# Side-chain edits in a minibinder against ribosomal protein uS9

The target is bacterial uS9, a protein of the small ribosomal subunit. The binding site lies mainly across its β-strands, which offer hydrophobic side chains, basic residues and exposed backbone. The binder is a helical miniprotein of 78 residues.

Target sequence: MEVIHKIGRRKTAVARVYLKDGSGKITVNKKDFVDYFPTATLQYKVNQPLVLTGNDGKFDILVNVYGGGVTGQAEAIRLAISRAMCTLDSEDTEESEDGRATGNRGILKPEGLLTRDPRMVERKKFGQKKARKKFQFSKR

Starting binder: QMSPEENLEEIYRAIAKGLLEWEDLYIYMIYLNDMDILREKLAEGGISEEEFRRLVREINERFDRQIRYLQRKIREKQ

In silico complex, binder last:
Amino acid sequence: MEVIHKIGRRKTAVARVYLKDGSGKITVNKKDFVDYFPTATLQYKVNQPLVLTGNDGKFDILVNVYGGGVTGQAEAIRLAISRAMCTLDSEDTEESEDGRATGNRGILKPEGLLTRDPRMVERKKFGQKKARKKFQFSKR
Amino acid sequence: QMSPEENLEEIYRAIAKGLLEWEDLYIYMIYLNDMDILREKLAEGGISEEEFRRLVREINERFDRQIRYLQRKIREKQ
Repeated sequence: MEVIHKIGRRKTAVARVYLKDGSGKITVNKKDFVDYFPTATLQYKVNQPLVLTGNDGKFDILVNVYGGGVTGQAEAIRLAISRAMCTLDSEDTEESEDGRATGNRGILKPEGLLTRDPRMVERKKFGQKKARKKFQFSKR
Repeated sequence: QMSPEENLEEIYRAIAKGLLEWEDLYIYMIYLNDMDILREKLAEGGISEEEFRRLVREINERFDRQIRYLQRKIREKQ
């Protein structure tokens, strides 16, 4: 029941994804992913990290995505899912020290699906909600 | 009122117990994205500070209503 939360960014598109064990249902902005991305090219991009790692049909995925165009959004989601797949590598698996990529990372990196995270600034922009939300359970 | 992070953990626990649905997590996801979008618009100069504060209040009020709805769903299943 461990939920994985990842963010992917591509150009100006930003995607938040939450994954859990499931039946393979992908929802994007409250729509079925094929309704949101109606072309085969965009659907392929979203599925690519799942198919490559053999994880299609294994997870339920919720996506909220904004910014950019539809191609950038699909690519942002692809990056977020790719990073989530890499999290699975490190759960109970000892990594090889041979310098060769192993597991999901070894599959996804050569495909260019694990780009550097451009910045962390967007999570802590000016007028930060964390500072505003530090009132913690102020039910008193 | 709980912080958004505290609300997220409560939502996770309720989903794990079968008291909420997986899709109920969208309430939290949309809140975070709406706040990020507003911050970007403010930083780009697309909205004034006054409009930013107004929209933040509206987003927080909507989020609070949605959290109360989720709490009611949890209570009804217990």

In the starting design, the binder's second helix lies along the strands. Binder W22, L25 and M29 cover target Y18 and L62, and binder Y26 hydrogen-bonds to the target backbone. Farther along, binder L32, N33, D36 and I37 meet a patch formed by target R16, N64 and Y66. The binder's first helix contributes Y12.

All structures and effects on binding described here are computed, not measured. Each mutant is made from, and compared with, the best design so far, called the parent.

## E23K+Y31E

For the E23K+Y31E mutant, the predicted result is a large loss of binding relative to the parent. In the parent, binder E23 forms a salt bridge with target K25, while binder Y31 has no stable contact with the target. The mutant cannot be placed on the target reliably, so its contacts are unknown. The new lysine might repel target K25, or the glutamate might disturb the binder's own structure, but the pair does not separate these possibilities. The parent is kept.

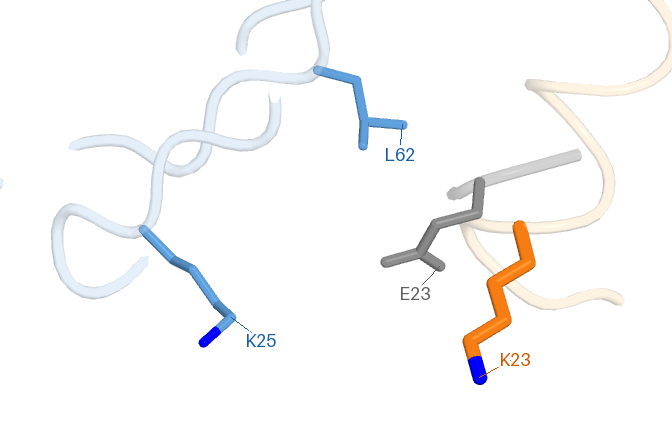
Binder edit E23K near target K25 and L62, with the old side chain in gray, the new one in orange and target residues in blue. In every panel, a dashed line is a polar contact in that particular model; the discussion ignores those that don't recur across predictions.

## L32E+R39K

The predicted effect of L32E+R39K on affinity is strongly beneficial. Binder L32 simply rests against target R16. Glutamate keeps that packing and adds a salt bridge to R16 and a hydrogen bond to target Y18. Binder R39 only grazes target F126, and K39 has no lasting partner.

The binder also shifts: its E40 gains a hydrogen bond to target Y66, its Y12 leaves target Y18, and its N33 loses a hydrogen bond to target R16. A long polar side chain plausibly suits position 32 better than leucine, though neither edit is tested alone. This mutant becomes the parent.

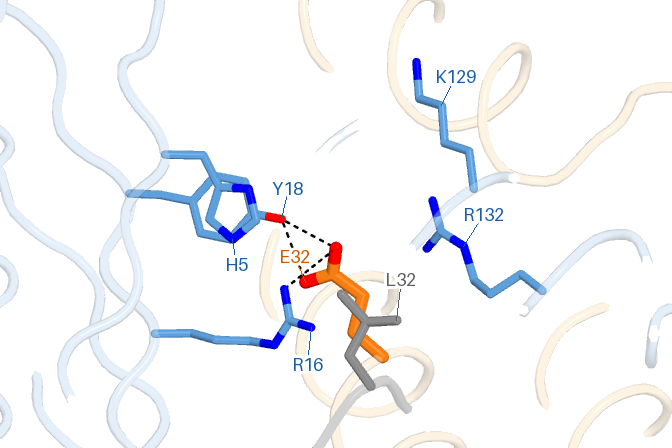
Binder edit L32E with target H5, R16, Y18, K129 and R132.

## I30D

I30D makes the design a stronger binder in the prediction. Isoleucine at this position in the second helix scarcely reaches target K30 and N64, whereas aspartate forms a salt bridge with K30 and a hydrogen bond with N64. As the pose adjusts, binder E40 settles against target Y66 and binder Y26 loses its packing against target N29. The gain probably comes from giving polar target groups a complementary partner in place of a hydrocarbon. D30 is carried forward.

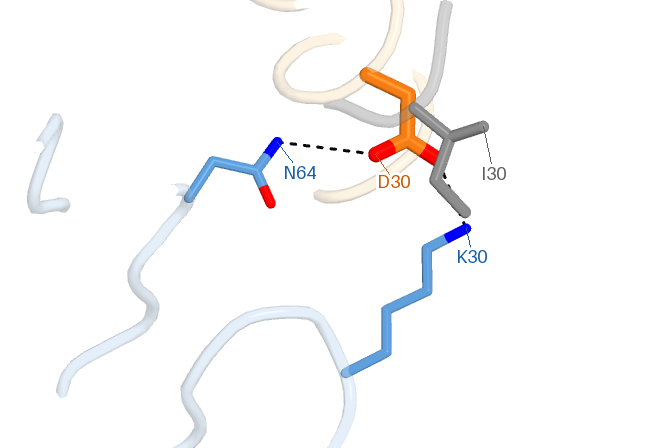
Binder edit I30D beside target K30 and N64.

## W22N+E40M

Consider W22N+E40M, which is predicted to hurt binding severely. In the parent, binder W22 spreads across target V3, Y18, L19, K20, D60 and L62, and binder E40 both packs against and hydrogen-bonds to target Y66. No trustworthy pose emerges for the mutant. A small, polar asparagine is unlikely to cover the surface that an indole ring does, although E40M may share the blame. Neither edit is kept.

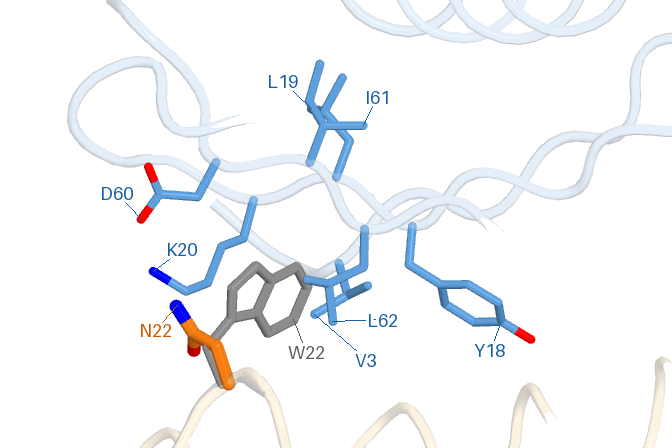
Binder edit W22N, laid onto the parent's pose, among target V3, Y18, L19, K20, D60 and L62.

## L25F+Y26A

When binding is modelled for L25F+Y26A, the result is a large loss against the parent. Binder L25 normally sits on target Y18 and L62. Binder Y26 hydrogen-bonds to the backbone of target T27, N29, K30 and V63, and also packs against the strands. The mutant's position on the target is uncertain. Alanine has neither the ring nor the hydroxyl of tyrosine, and phenylalanine may crowd the space that leucine fills, so either edit could be responsible. The parent stands.

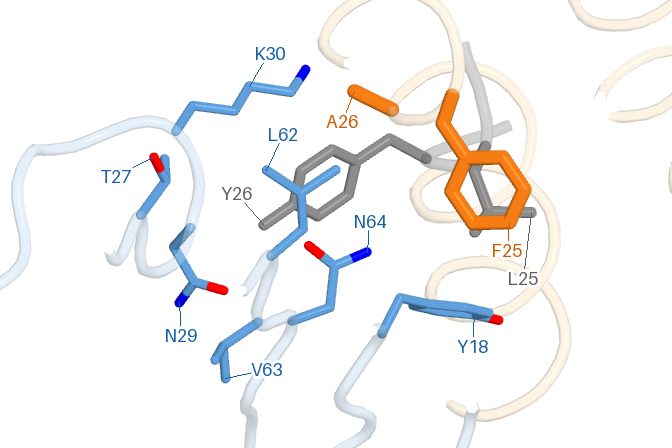
Binder edits L25F and Y26A with target Y18, T27, N29, K30, L62, V63 and N64.

## P4Y

The computed effect of P4Y on affinity is strongly detrimental. Binder P4, early in the first helix, makes no consistent contact with the target. Tyrosine only brushes target R132, and the pose shifts. These contacts do not explain so large a loss. Proline often favors the start of a helix, so the cause may lie in the binder's own shape. P4 stays.

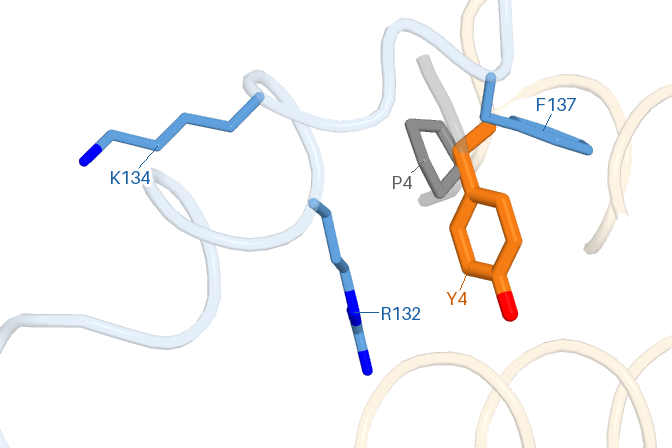
Binder edit P4Y with target R132, K134 and F137.

## P4W+M29T

P4W+M29T leaves a binder that is predicted to be weaker. The tryptophan makes only glancing contact with target K129 and A131. At binder position 29, threonine retains packing on target Y18 and N64 and the backbone hydrogen bond to N64, but lacks methionine's reach to target L62 and V63. In the shifted pose, binder L25 also loses target L62.

New hydrogen bonds form, from binder T29 to target N64 and from binder N33 to target R16 and N64. They may fail to repay the lost hydrophobic packing, or removing the proline may be the real cost. The parent is unchanged.

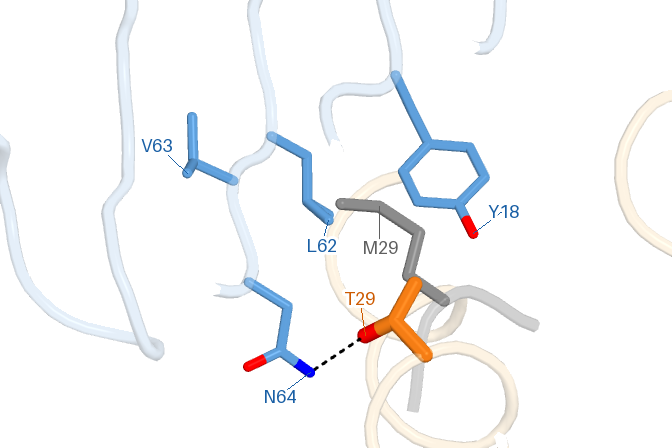
Binder edit M29T with target Y18, L62, V63 and N64.

## N33T+G46R

Now take N33T+G46R, which is expected to help binding. In the parent, binder N33 lies against target N64 and Y66. Threonine keeps the contact with Y66 and makes a hydrogen bond to N64. Binder position 46 is in a loop and has no stable target contact as either glycine or arginine. The hydrogen bond is the more visible explanation, but an indirect effect of the loop edit remains possible. Both edits pass into the new parent.

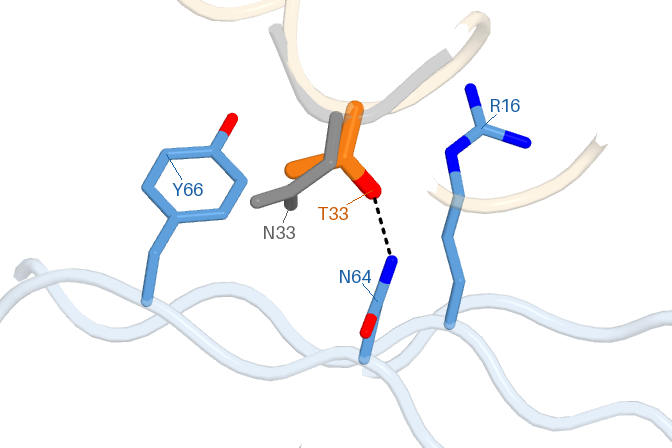
Binder edit N33T with target R16, N64 and Y66.

## D36P

For D36P, predicted binding falls far below that of the parent. Binder D36 forms a salt bridge with target R16, whereas proline hardly engages R16 or target Y66. Binder E40 also loses its hold on Y66. Proline has no amide hydrogen to donate within a helix, so the edit probably distorts the binding helix as well as removing a charge pair. D36 is retained.

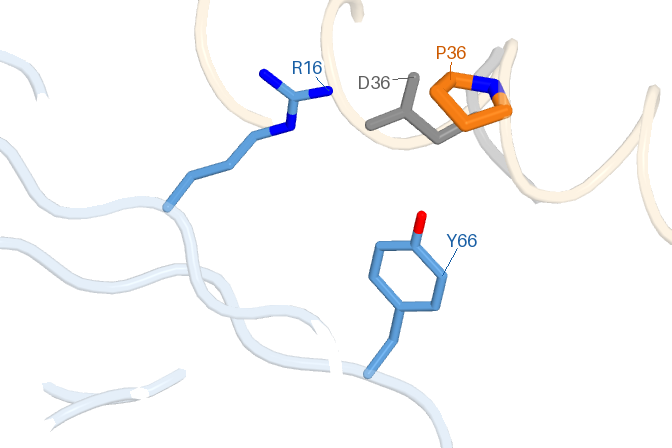
Binder edit D36P, with the old binder laid onto the new pose, near target R16 and Y66.

## I37V

Essentially no effect on affinity is expected from I37V. Both isoleucine and valine pack against target Y66. They are β-branched hydrophobic residues that differ by one carbon, and the smaller one appears sufficient for this contact. With no clear gain, the parent keeps I37.

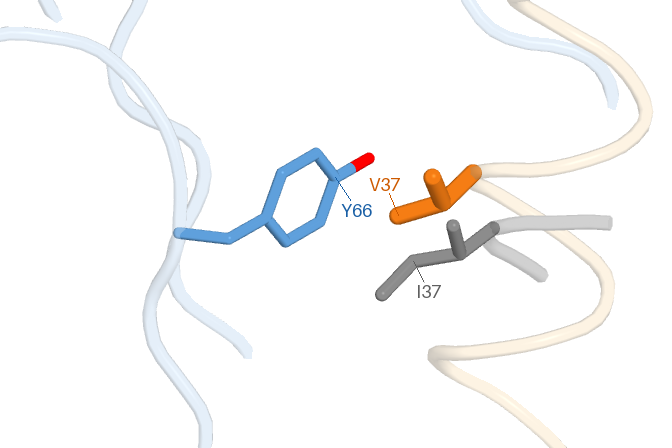
Binder edit I37V beside target Y66.

## Y28V+M29F

Y28V+M29F gives a much weaker binder in the model. Binder position 28 only skims target Y18 before and after the edit. Phenylalanine at binder position 29 still meets target Y18, L62 and N64 and now reaches target R16 and V17, but it gives up target V63 and the backbone hydrogen bond to N64.

Its neighbors change too. Binder D36 gains packing on target Y66, but binder Y26 loses packing on target V63 and N64, and binder D30 loses its hydrogen bond to N64. A rigid ring may fit less well here than flexible methionine, although Y28V could also contribute. Both edits are dropped.

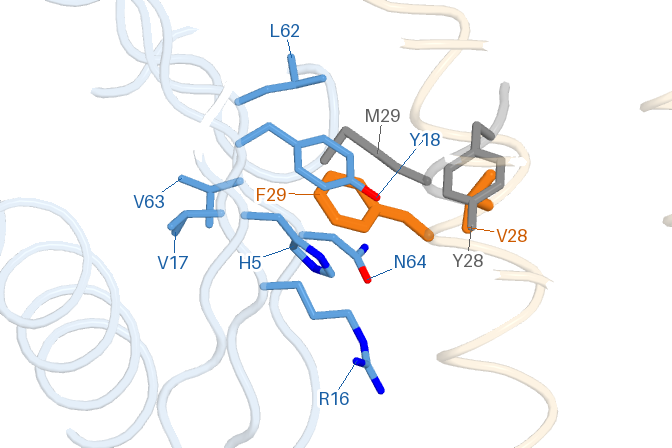
Binder edits Y28V and M29F with target R16, V17, Y18, L62, V63 and N64.

## E23S+E32R

Turn to E23S+E32R, which leaves predicted binding about the same. In this parent, binder E23 makes only marginal contact with target K25 and L62, and serine stays at the fringe of L62. Arginine at binder position 32 loses the glutamate's interactions with target R16 and Y18 and brings a like charge close to R16.

The contacts would suggest a penalty, so they do not explain this result. Unless E23S compensates, the salt bridge at position 32 is dispensable, which cautions against crediting it for the gain from L32E+R39K. The parent is kept.

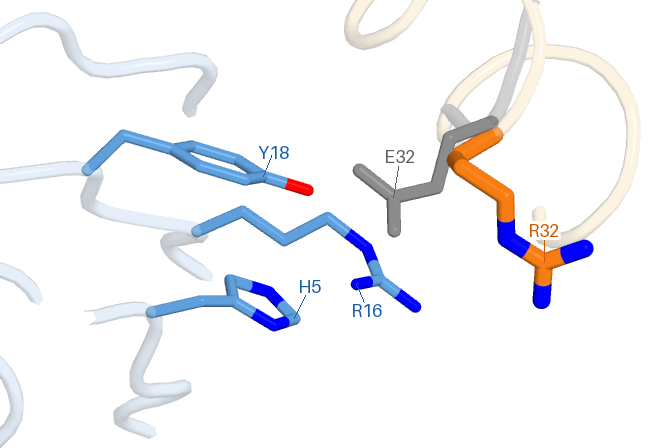
Binder edit E32R with target H5, R16 and Y18.

## W22N+E32Y

Computed binding for W22N+E32Y shows a large loss relative to the parent. The edits remove binder W22 from its broad patch around target Y18 and L62, and binder E32 from target R16 and Y18. The mutant has no dependable bound pose. Both mutants containing W22N behave this way, which points to the tryptophan, although that edit is never made alone. The parent remains in place.

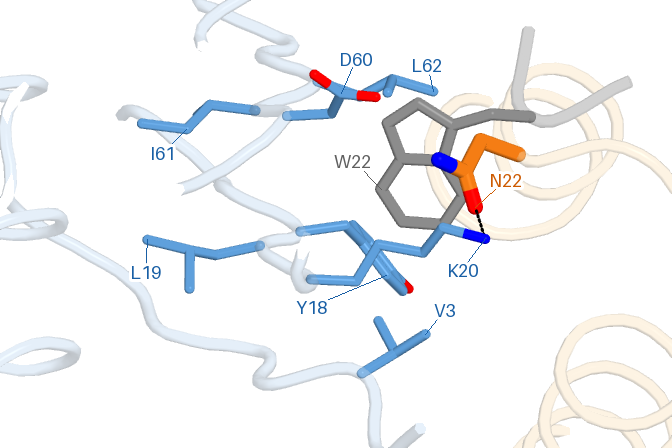
Binder edit W22N with target V3, Y18, L19, K20, D60 and L62.

## E23K

The expected effect of E23K on affinity is negligible. Binder E23 is only loosely in touch with target K25 and L62, and lysine keeps just a faint contact with L62. Charge at this position therefore seems to matter little. This casts suspicion on Y31E in the earlier E23K+Y31E pair, with the caveat that the parent in that case still had a salt bridge to target K25. E23 stays.

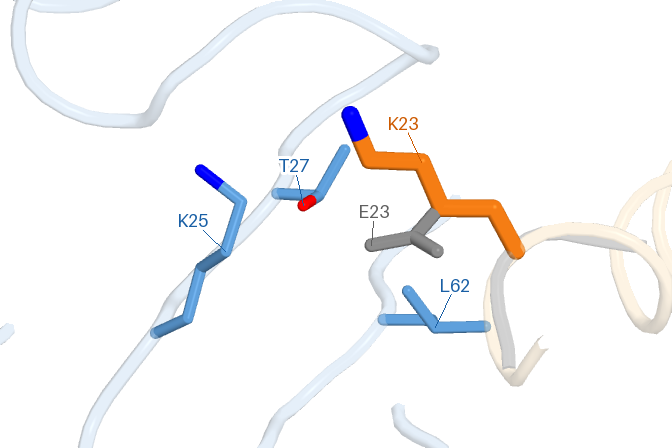
Binder edit E23K with target K25, T27 and L62.

## E40N

E40N yields a binder predicted to be about as good as the parent. Binder E40 hydrogen-bonds to and packs against target Y66, which the shorter asparagine hardly reaches. These interactions, at the end of the contact strip, apparently add little. The edit is not carried forward.

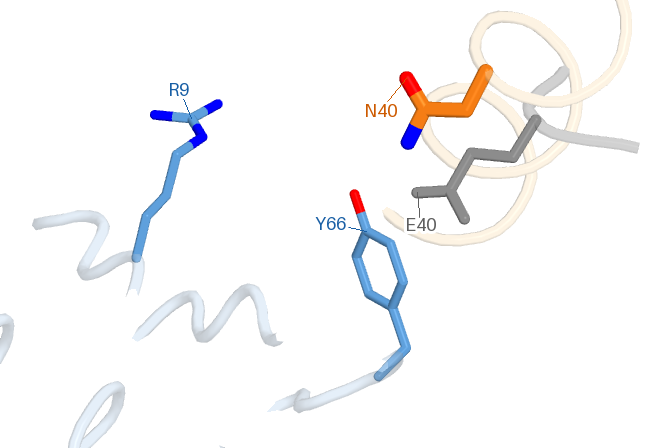
Binder edit E40N with target R9 and Y66.

## Y12G

Consider Y12G, which is predicted to hurt binding greatly. Binder Y12 extends from the first helix to pack against target V3, while glycine makes only slight contact with target M1. The lost packing may be just part of the cost, because glycine also tends to destabilize helices. The parent keeps Y12.

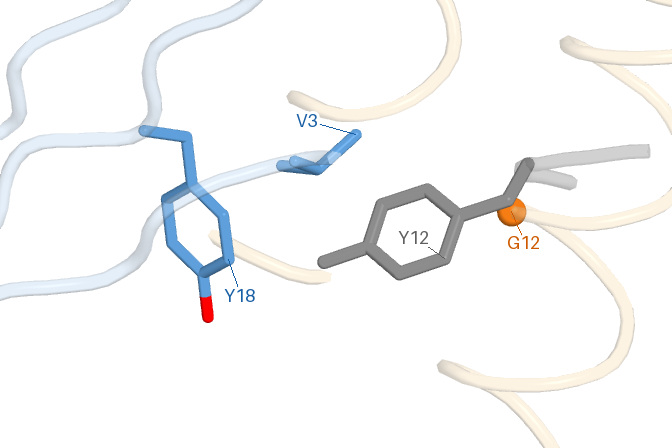
Binder edit Y12G with target V3 and Y18.

## The best design and what uS9 wants from a binder

The best design carries I30D+L32E+N33T+R39K+G46R. It is predicted to bind far better than the starting design, and its interface is modelled with confidence.

Final binder: QMSPEENLEEIYRAIAKGLLEWEDLYIYMDYETDMDILKEKLAEGRISEEEFRRLVREINERFDRQIRYLQRKIREKQ

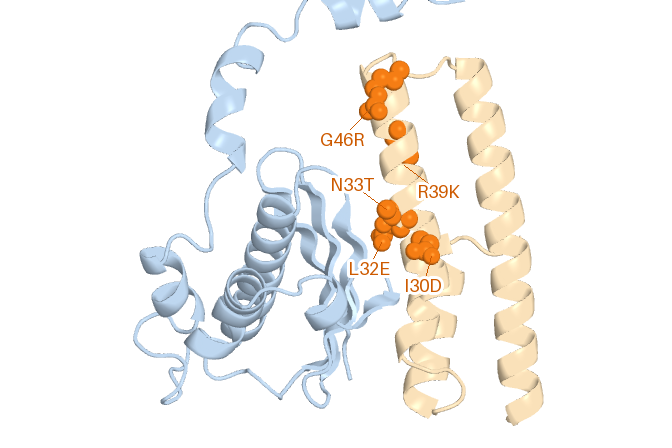
The final complex, with the target in pale blue, the binder in pale orange and side chains that differ from the start as orange spheres.

The predictions favor a helix with a hydrophobic patch over target Y18 and L62: a large aromatic at binder position 22, leucine at 25 and flexible methionine at 29. Beside them, binder Y26 supplies both packing and hydrogen bonds to the target backbone. The evidence for these positions comes from paired edits, whereas single edits support keeping P4 and Y12 in the binder's first helix.

Next to this patch, the predictions favor polar partners: aspartate at binder position 30 for target K30 and N64, aspartate at 36 for target R16, and probably threonine at 33 for target N64. A long polar residue seems to suit binder position 32, without a clear need for negative charge. Binder positions 23 and 40 tolerate the polar replacements tried, and 37 accepts valine as well as isoleucine.

The changes to avoid, according to the predictions, are shrinking the aromatic residues that contact the target and placing proline or glycine within a helix. Replacing binder M29 with a shorter or more rigid side chain also looks unfavorable.